Scientist: The target is bacterial ferredoxin III: MAEFVTGTTRGGAAWTPKFVESIDQKMCIGCGRCFKVCGRDVLELIGITEDGDIVDAFDDEAEKKVMSVKNAGNCIGCESCGKVCSKNCITHLPQAA

The starting binder is a nanobody, numbered sequentially along its chain: QVQLVESGGGSVQAGGSLRLSCAASGSDSRFSYMAWFRQAPGKGREGVAVIDDKGYSVDAVKGRFTISQDNAKNTLYLQMNSLKPEDTAMYYCAADQFYFDEEDYWYEEEYDYWGQGTQVTVSS

Structure prediction before any mutation:
């Protein structure tokens, strides 16, 4: 029995996708490279207030803008977002089968 | 769909002033950065001034140009003073949704949205 969700390449090789799990928002600068490479509506830009509350990225109370997981279910486990992140903020994990 | 449309270009004598405008329109016209770039004939595009959505701004021409914005009209401005013949160029409005490190906001490749440009010609 497979422990994790698996995929098959066009050539028939098995692989184990690693899906976006989390973004380290202390390290994230809100550059959006991950958003631009993904294109599957998985990620979004949000605002964080001085008190740590989540607000709209363009809210006047936002002290910091960071990337966040919006639609995790749209993720295909390609890890492209992790590869473009210069701050190494993104954790990917396989999904239990 | 985002559109940026520049206006206010023209010809002026050295020492004069011009004010450029950039009107942003479209359903998702919220940006972390807006900027003015320019391109002189035979040269690459270079950043001239940058402003973020909190109003912090910087210019690359020793304070001769002032970037500003009117959020109510979704309009970016560039006040150009003490113009020199070397300022002759096509001036472009640029914008991006995302936040960059300070060194990166001078690079044209970081901006996804661009206007078509407005010509500024400064004669001696």
């Amino acid at each position: 029995m497979a422990e994790f969700v698996t995929g098959t390449t066009r050539g028939g090789a098995a692989w184990t996708p690693k899906f976006v799990e989390s973004i380290d928002q202390k390290m994230c600068i809100g550059c959006g490279r991950c958003f631009k490479v993904c294109g599957r509506d998985v990620l979004e830009l949000i605002g964080i207030t001085e008190d740590g509350d989540i607000v709209d990225a363009f809210d006047d109370e936002a002290e910091k803008k960071v990337m966040s997981v919006k639609n995790a279910g749209n993720c295909i486990g390609c890890e492209s977002c992790g590869k473009v992140c210069s701050k190494n903020c993104i954790t990917h994990l396989p999904q239990a089968a | 769909q985002v559109q940026l449309v520049e206006s206010g270009g023209g010809s002026v004598q050295a020492g004069g002033s011009l004010r450029l405008s950039c009107a942003a329109s479209g359903s998702d016209s919220r940006f972390s950065y807006m900027a003015w770039f320019r391109q002189a004939p035979g040269k690459g595009r270079e950043g001239v001034a940058v402003i973020d959505d909190k109003g912090y701004s910087v210019d690359a021409v020793k304070g001769r140009f002032t970037i500003s914005q009117d959020n109510a009209k979704n309009t970016l401005y560039l006040q150009m003073n003490s113009l020199k013949p070397e300022d002759t160029a096509m001036y472009y409005c640029a914008a991006d949704q995302f936040y960059f490190d300070e060194e990166d906001y001078w690079y044209e490749e970081e901006y996804d949205y661009w206007g078509q440009g407005t010509q500024v010609t400064v004669s001696s």

How does it sit?

Colleague: Every structure and outcome here is computed, not measured. CDR3 lays F98 against the target's C31, G32, F35, K36, L45 and M67. Binder carboxylates pair with the target's R33, K36 and K65, while R30 in CDR1 reaches the target's D56 and F58.

Scientist: The first trial is D53→P/D112→G. Binder D53, in CDR2, forms a salt bridge with target K65, and D112, in CDR3, with K36. Better or worse?

Colleague: Far worse, by prediction, with no reliable pose. Losing both charge pairs may explain it, though proline and glycine could also disturb the loops.

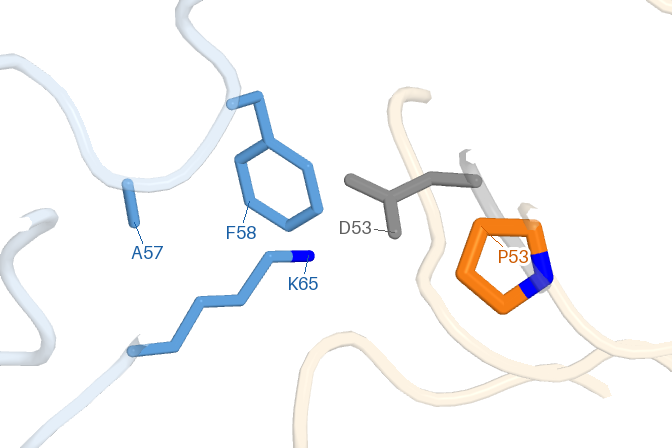
D53→P near target F58 and K65, with the old side chain gray, the new one orange and target residues blue. Throughout, dashed lines are the polar contacts of just the one model drawn; the text follows the consensus of the predictions, so the two can differ.

Scientist: Is F31→Y/D53→E harmful or helpful? Binder F31, in CDR1, grazes target F58, and D53 pairs with K65.

Colleague: Harmful, as modelled, and the placement becomes uncertain. Glutamate keeps the charge, so its extra length or tyrosine's hydroxyl may fit poorly.

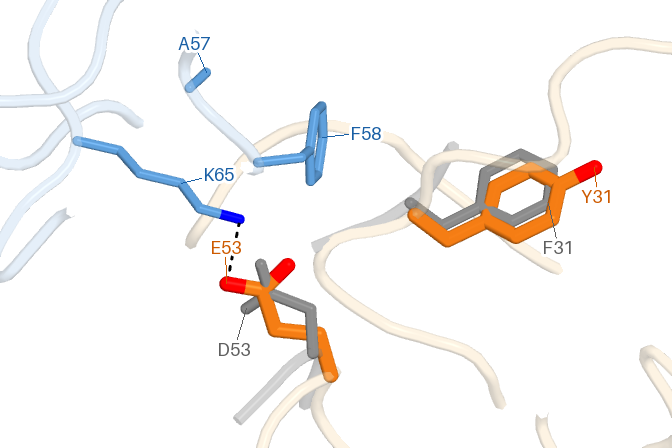
F31→Y/D53→E beside target A57, F58 and K65.

Scientist: Is D96→A/F98→T worth synthesizing for tighter binding? In CDR3, D96 pairs with target K36, and F98 covers the patch around F35.

Colleague: No, predicted binding is far worse, without a dependable pose. A charge and a broad nonpolar contact disappear together, and either could matter.

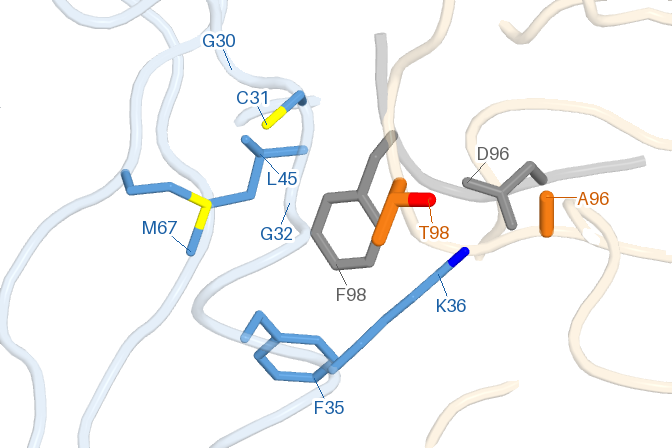
D96→A/F98→T with target F35, K36, L45 and M67.

Scientist: What does D53→S/E110→D do? D53 pairs with target K65, and CDR3's E110 with R33.

Colleague: Negative, the prediction says, and no clear pose emerges. Serine lacks the charge, and the shorter aspartate may not reach R33.

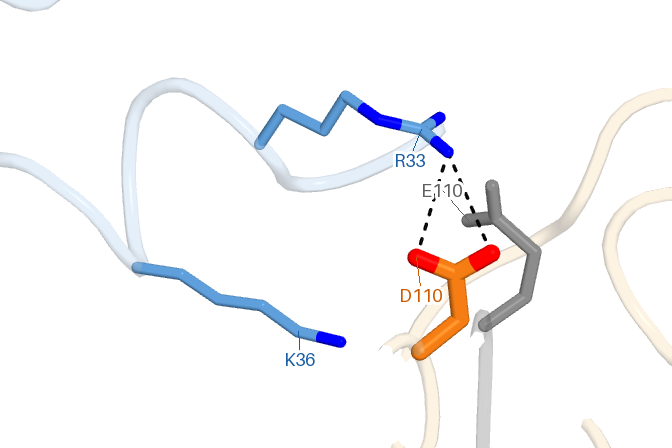
E110→D near target R33 and K36.

Scientist: Would binding be better or worse after F98→L/D112→E? F98 rests on the F35 patch, and D112 pairs with target K36.

Colleague: Far worse, apparently, with the model unsure where the binder sits. Both substitutions preserve chemical character, which suggests that shape matters at one or both positions.

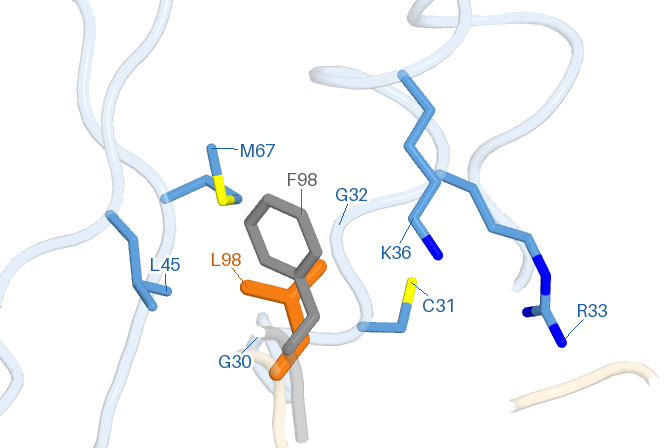
F98→L with target C31, K36, L45 and M67.

Scientist: Does F98→S/D101→N harm or help? Besides F98 on its patch, this involves CDR3's D101, which brushes target I29 and K87.

Colleague: It is predicted to do great harm, leaving no trustworthy pose. Small, polar serine probably leaves the patch uncovered, though the lost charge may contribute.

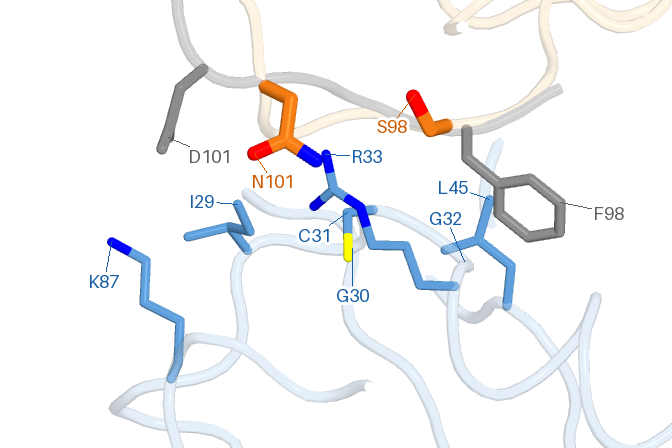
F98→S/D101→N laid onto the earlier design's pose, near target I29, C31, L45 and K87.

Scientist: Is Q97→R/D101→E worth making? CDR3's Q97 only skims target L45 and F58, as D101 does I29 and K87.

Colleague: Yes, it is predicted to bind better and becomes the working design. R97 lies against F58, while E101 meets I29 and forms a salt bridge with K87. Binder Y99 also settles onto I29, although binder S32 loses its hydrogen bond to K65. The longer side chains plausibly close gaps, but neither can take sole credit.

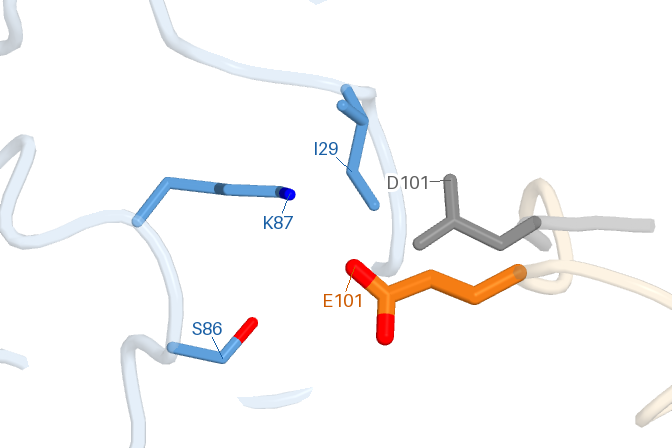
D101→E with target I29, S86 and K87.

Scientist: What is the effect of R30→L/F98→L on that design? Binder R30 pairs with target D56 and leans on F58, and F98 occupies its patch.

Colleague: Strongly negative in the model, with no settled pose. Leucine can neither pair with D56 nor offer a flat aromatic face, and either loss might be responsible.

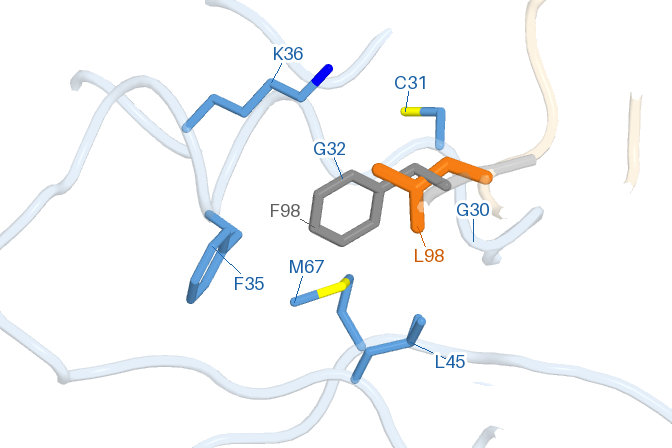
F98→L with target G32, F35, L45 and M67.

Scientist: Better or worse with D53→S/R97→Q/D104→G? D53 pairs with target K65, R97 lies on F58, and CDR3's D104 now only grazes R33.

Colleague: Much worse, computationally, and the docking is uncertain. Undoing the arginine while removing negative charges probably weakens several places at once.

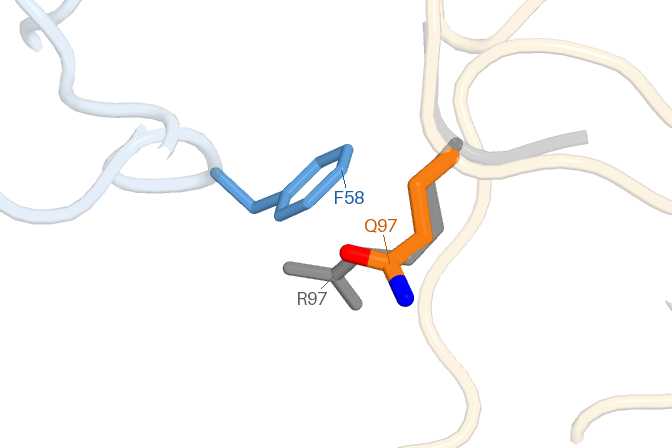
R97→Q beside target F58.

Scientist: Is S32→Y/K54→L/E101→Q harmful or helpful? CDR1's S32 brushes target F58 and K65, CDR2's K54 hydrogen-bonds to the A62 backbone, and E101 contacts I29 and K87.

Colleague: Harmful, by prediction. Y32 presses against K65, but L54 holds no lasting contact, and Q101 keeps I29 without the K87 salt bridge. The added packing seemingly fails to repay the lost polar contacts.

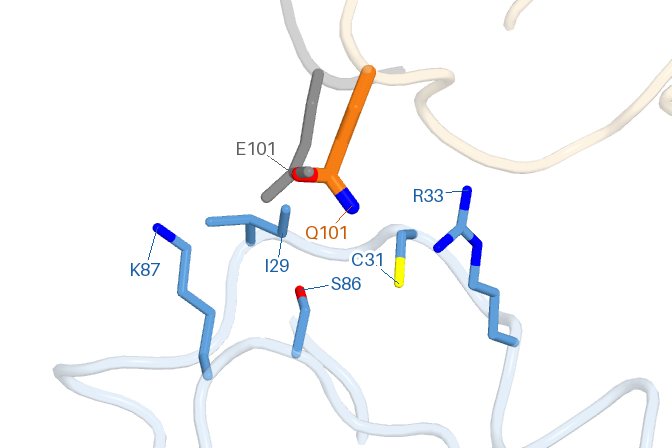
E101→Q with target I29, R33, S86 and K87.

Scientist: Would F98→A/D104→S be worth synthesizing? F98 covers the F35 patch, and D104 sits at the edge of target R33.

Colleague: No, it is expected to bind far worse, and no convincing pose remains. Since D104 makes so little contact, removing the ring is the likelier cause.

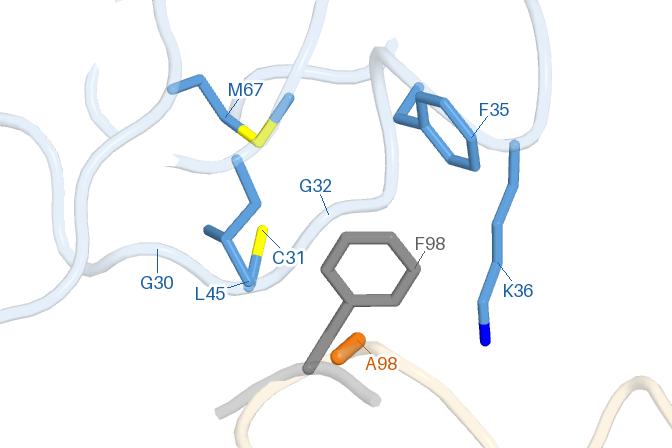
F98→A with target C31, F35, L45 and M67.

Scientist: And the effect of D104→S/D112→F? D104 grazes target R33, and D112 pairs with K36.

Colleague: Negative, as computed. Neither new residue keeps a stable target contact. K36 seems to prefer a carboxylate here over a ring, although D104's charge is gone too.

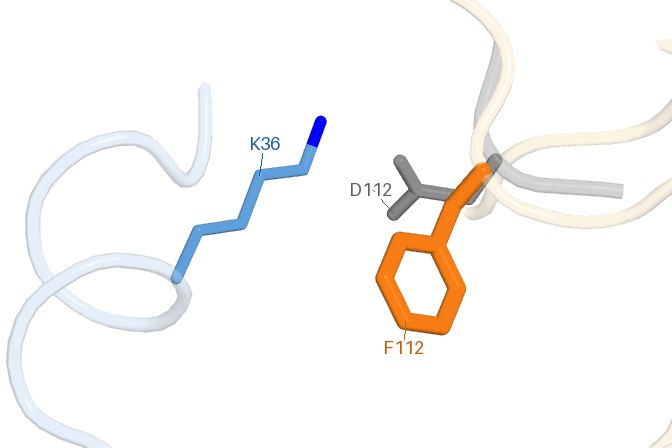
D112→F beside target K36.

Scientist: Does F31→P/Y99→D bind better or worse? F31 skims target F58. Y99 rests on I29 and makes a backbone-to-backbone hydrogen bond with G30.

Colleague: Far worse, according to the model, which cannot place it securely. Proline may distort CDR1, or a charge may be unwelcome beside I29 and the target backbone.

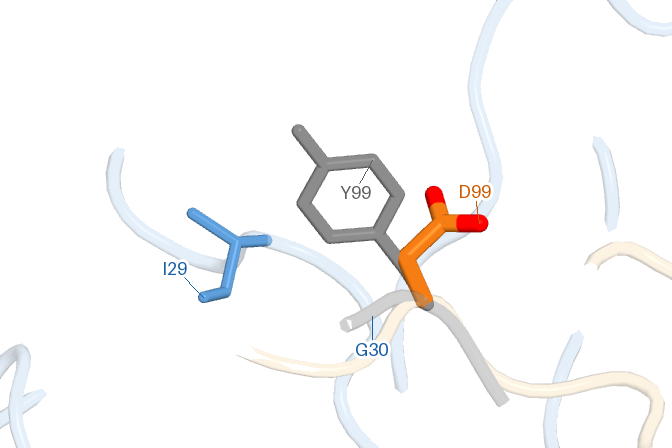
Y99→D near target I29 and G30.

Scientist: Is D96→E/Y99→N harmful or helpful? D96 pairs with target K36, and Y99 touches I29 and G30.

Colleague: Helpful, by prediction, so both substitutions enter the working design. E96 retains the K36 salt bridge. N99 keeps the G30 backbone bond and trades packing on I29 for a hydrogen bond to its backbone. A neutral amide may suit that exposed backbone, though E96's extra reach could also help.

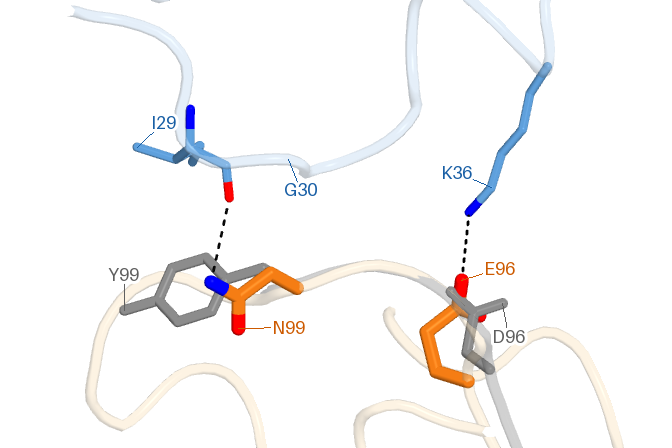
D96→E/Y99→N with target I29, G30 and K36.

Scientist: Is S29→A/E102→D/Y111→W worth making? Binder S29 is in CDR1, the others are in CDR3, and none steadily touches the target.

Colleague: Yes, modelled binding improves, and these carry forward too. The new residues also lack lasting target contacts, but binder S32 regains its hydrogen bond to K65. Their own contacts don't explain the gain; an indirect effect on loop shape is possible.

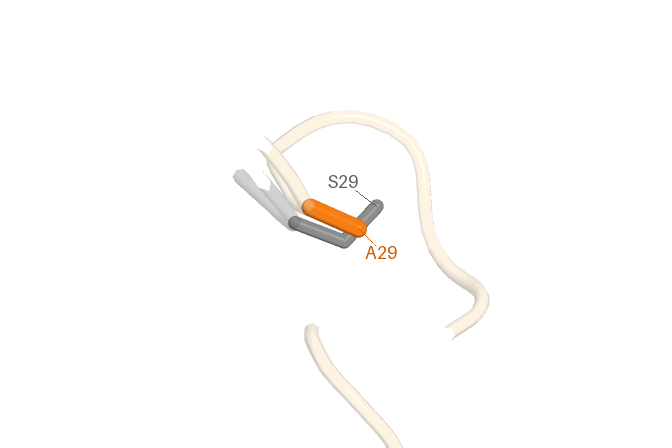
S29→A, with no target residue close enough to draw.

Scientist: What about D53→N/F98→W? D53 pairs with target K65, and F98 covers the F35 patch.

Colleague: Negative, in the prediction. W98 touches the same residues, while N53 has a hydrogen bond to K65 in place of the salt bridge. Binder S32 loses its bond to K65, and E96 its pairing with K36. The larger ring may shift the loop, or the missing charge may loosen the hold.

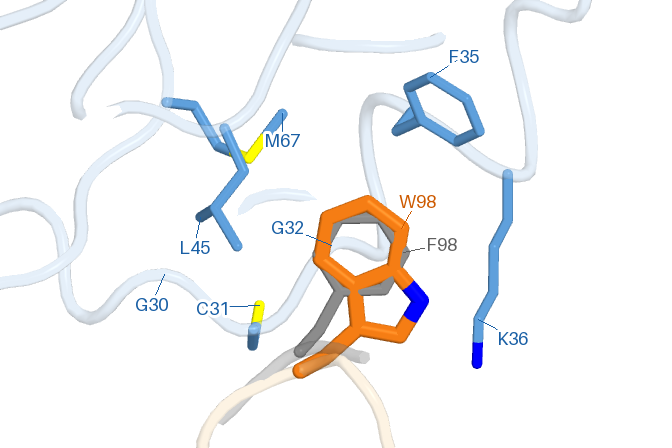
D53→N/F98→W, showing W98 with target F35, K36, L45 and M67.

Scientist: Which design comes out best overall?

Colleague: The one carrying S29→A/D96→E/Q97→R/Y99→N/D101→E/E102→D/Y111→W: QVQLVESGGGSVQAGGSLRLSCAASGSDARFSYMAWFRQAPGKGREGVAVIDDKGYSVDAVKGRFTISQDNAKNTLYLQMNSLKPEDTAMYYCAAERFNFEDEDYWYEEEWDYWGQGTQVTVSS

Its predicted binding is far better than the starting design's, with a confidently modelled interface. Here E101 still lies on target I29, but pairs with R33 and hydrogen-bonds to S86 instead of engaging K87. D104 again forms a salt bridge with R33.

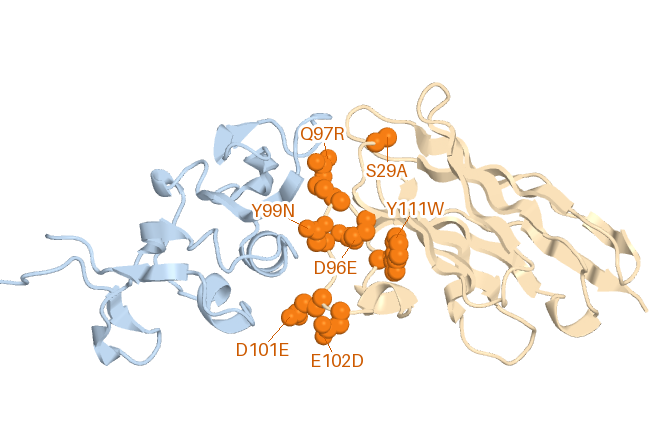
The whole final complex, with the target pale blue, the binder pale orange and side chains that differ from the start as orange spheres.

Scientist: So what does this target want from a binder?

Colleague: The predictions favor an aromatic anchor with well-placed charges around it. That means phenylalanine at binder position 98, over the target's C31, G32, F35, L45 and M67. It also means carboxylates facing the target's basic residues: D53 for K65, E96 and D112 for K36, and E101, D104 and E110 for R33.

They also favor binder R30 and R97 against target F58, with R30 pairing with D56. Hydrogen bonds complete the interface, from binder N99 to the I29 and G30 backbone, K54 to the A62 backbone, and S32 to K65.

Avoid shrinking or enlarging F98, stripping those charges, or putting proline at 31 or 53. Even swapping aspartate and glutamate needs care, since it appears in improved designs at 96 and 101 but poorer ones at 53, 110 and 112. Every substitution comes with others, so these preferences are inferred from combinations.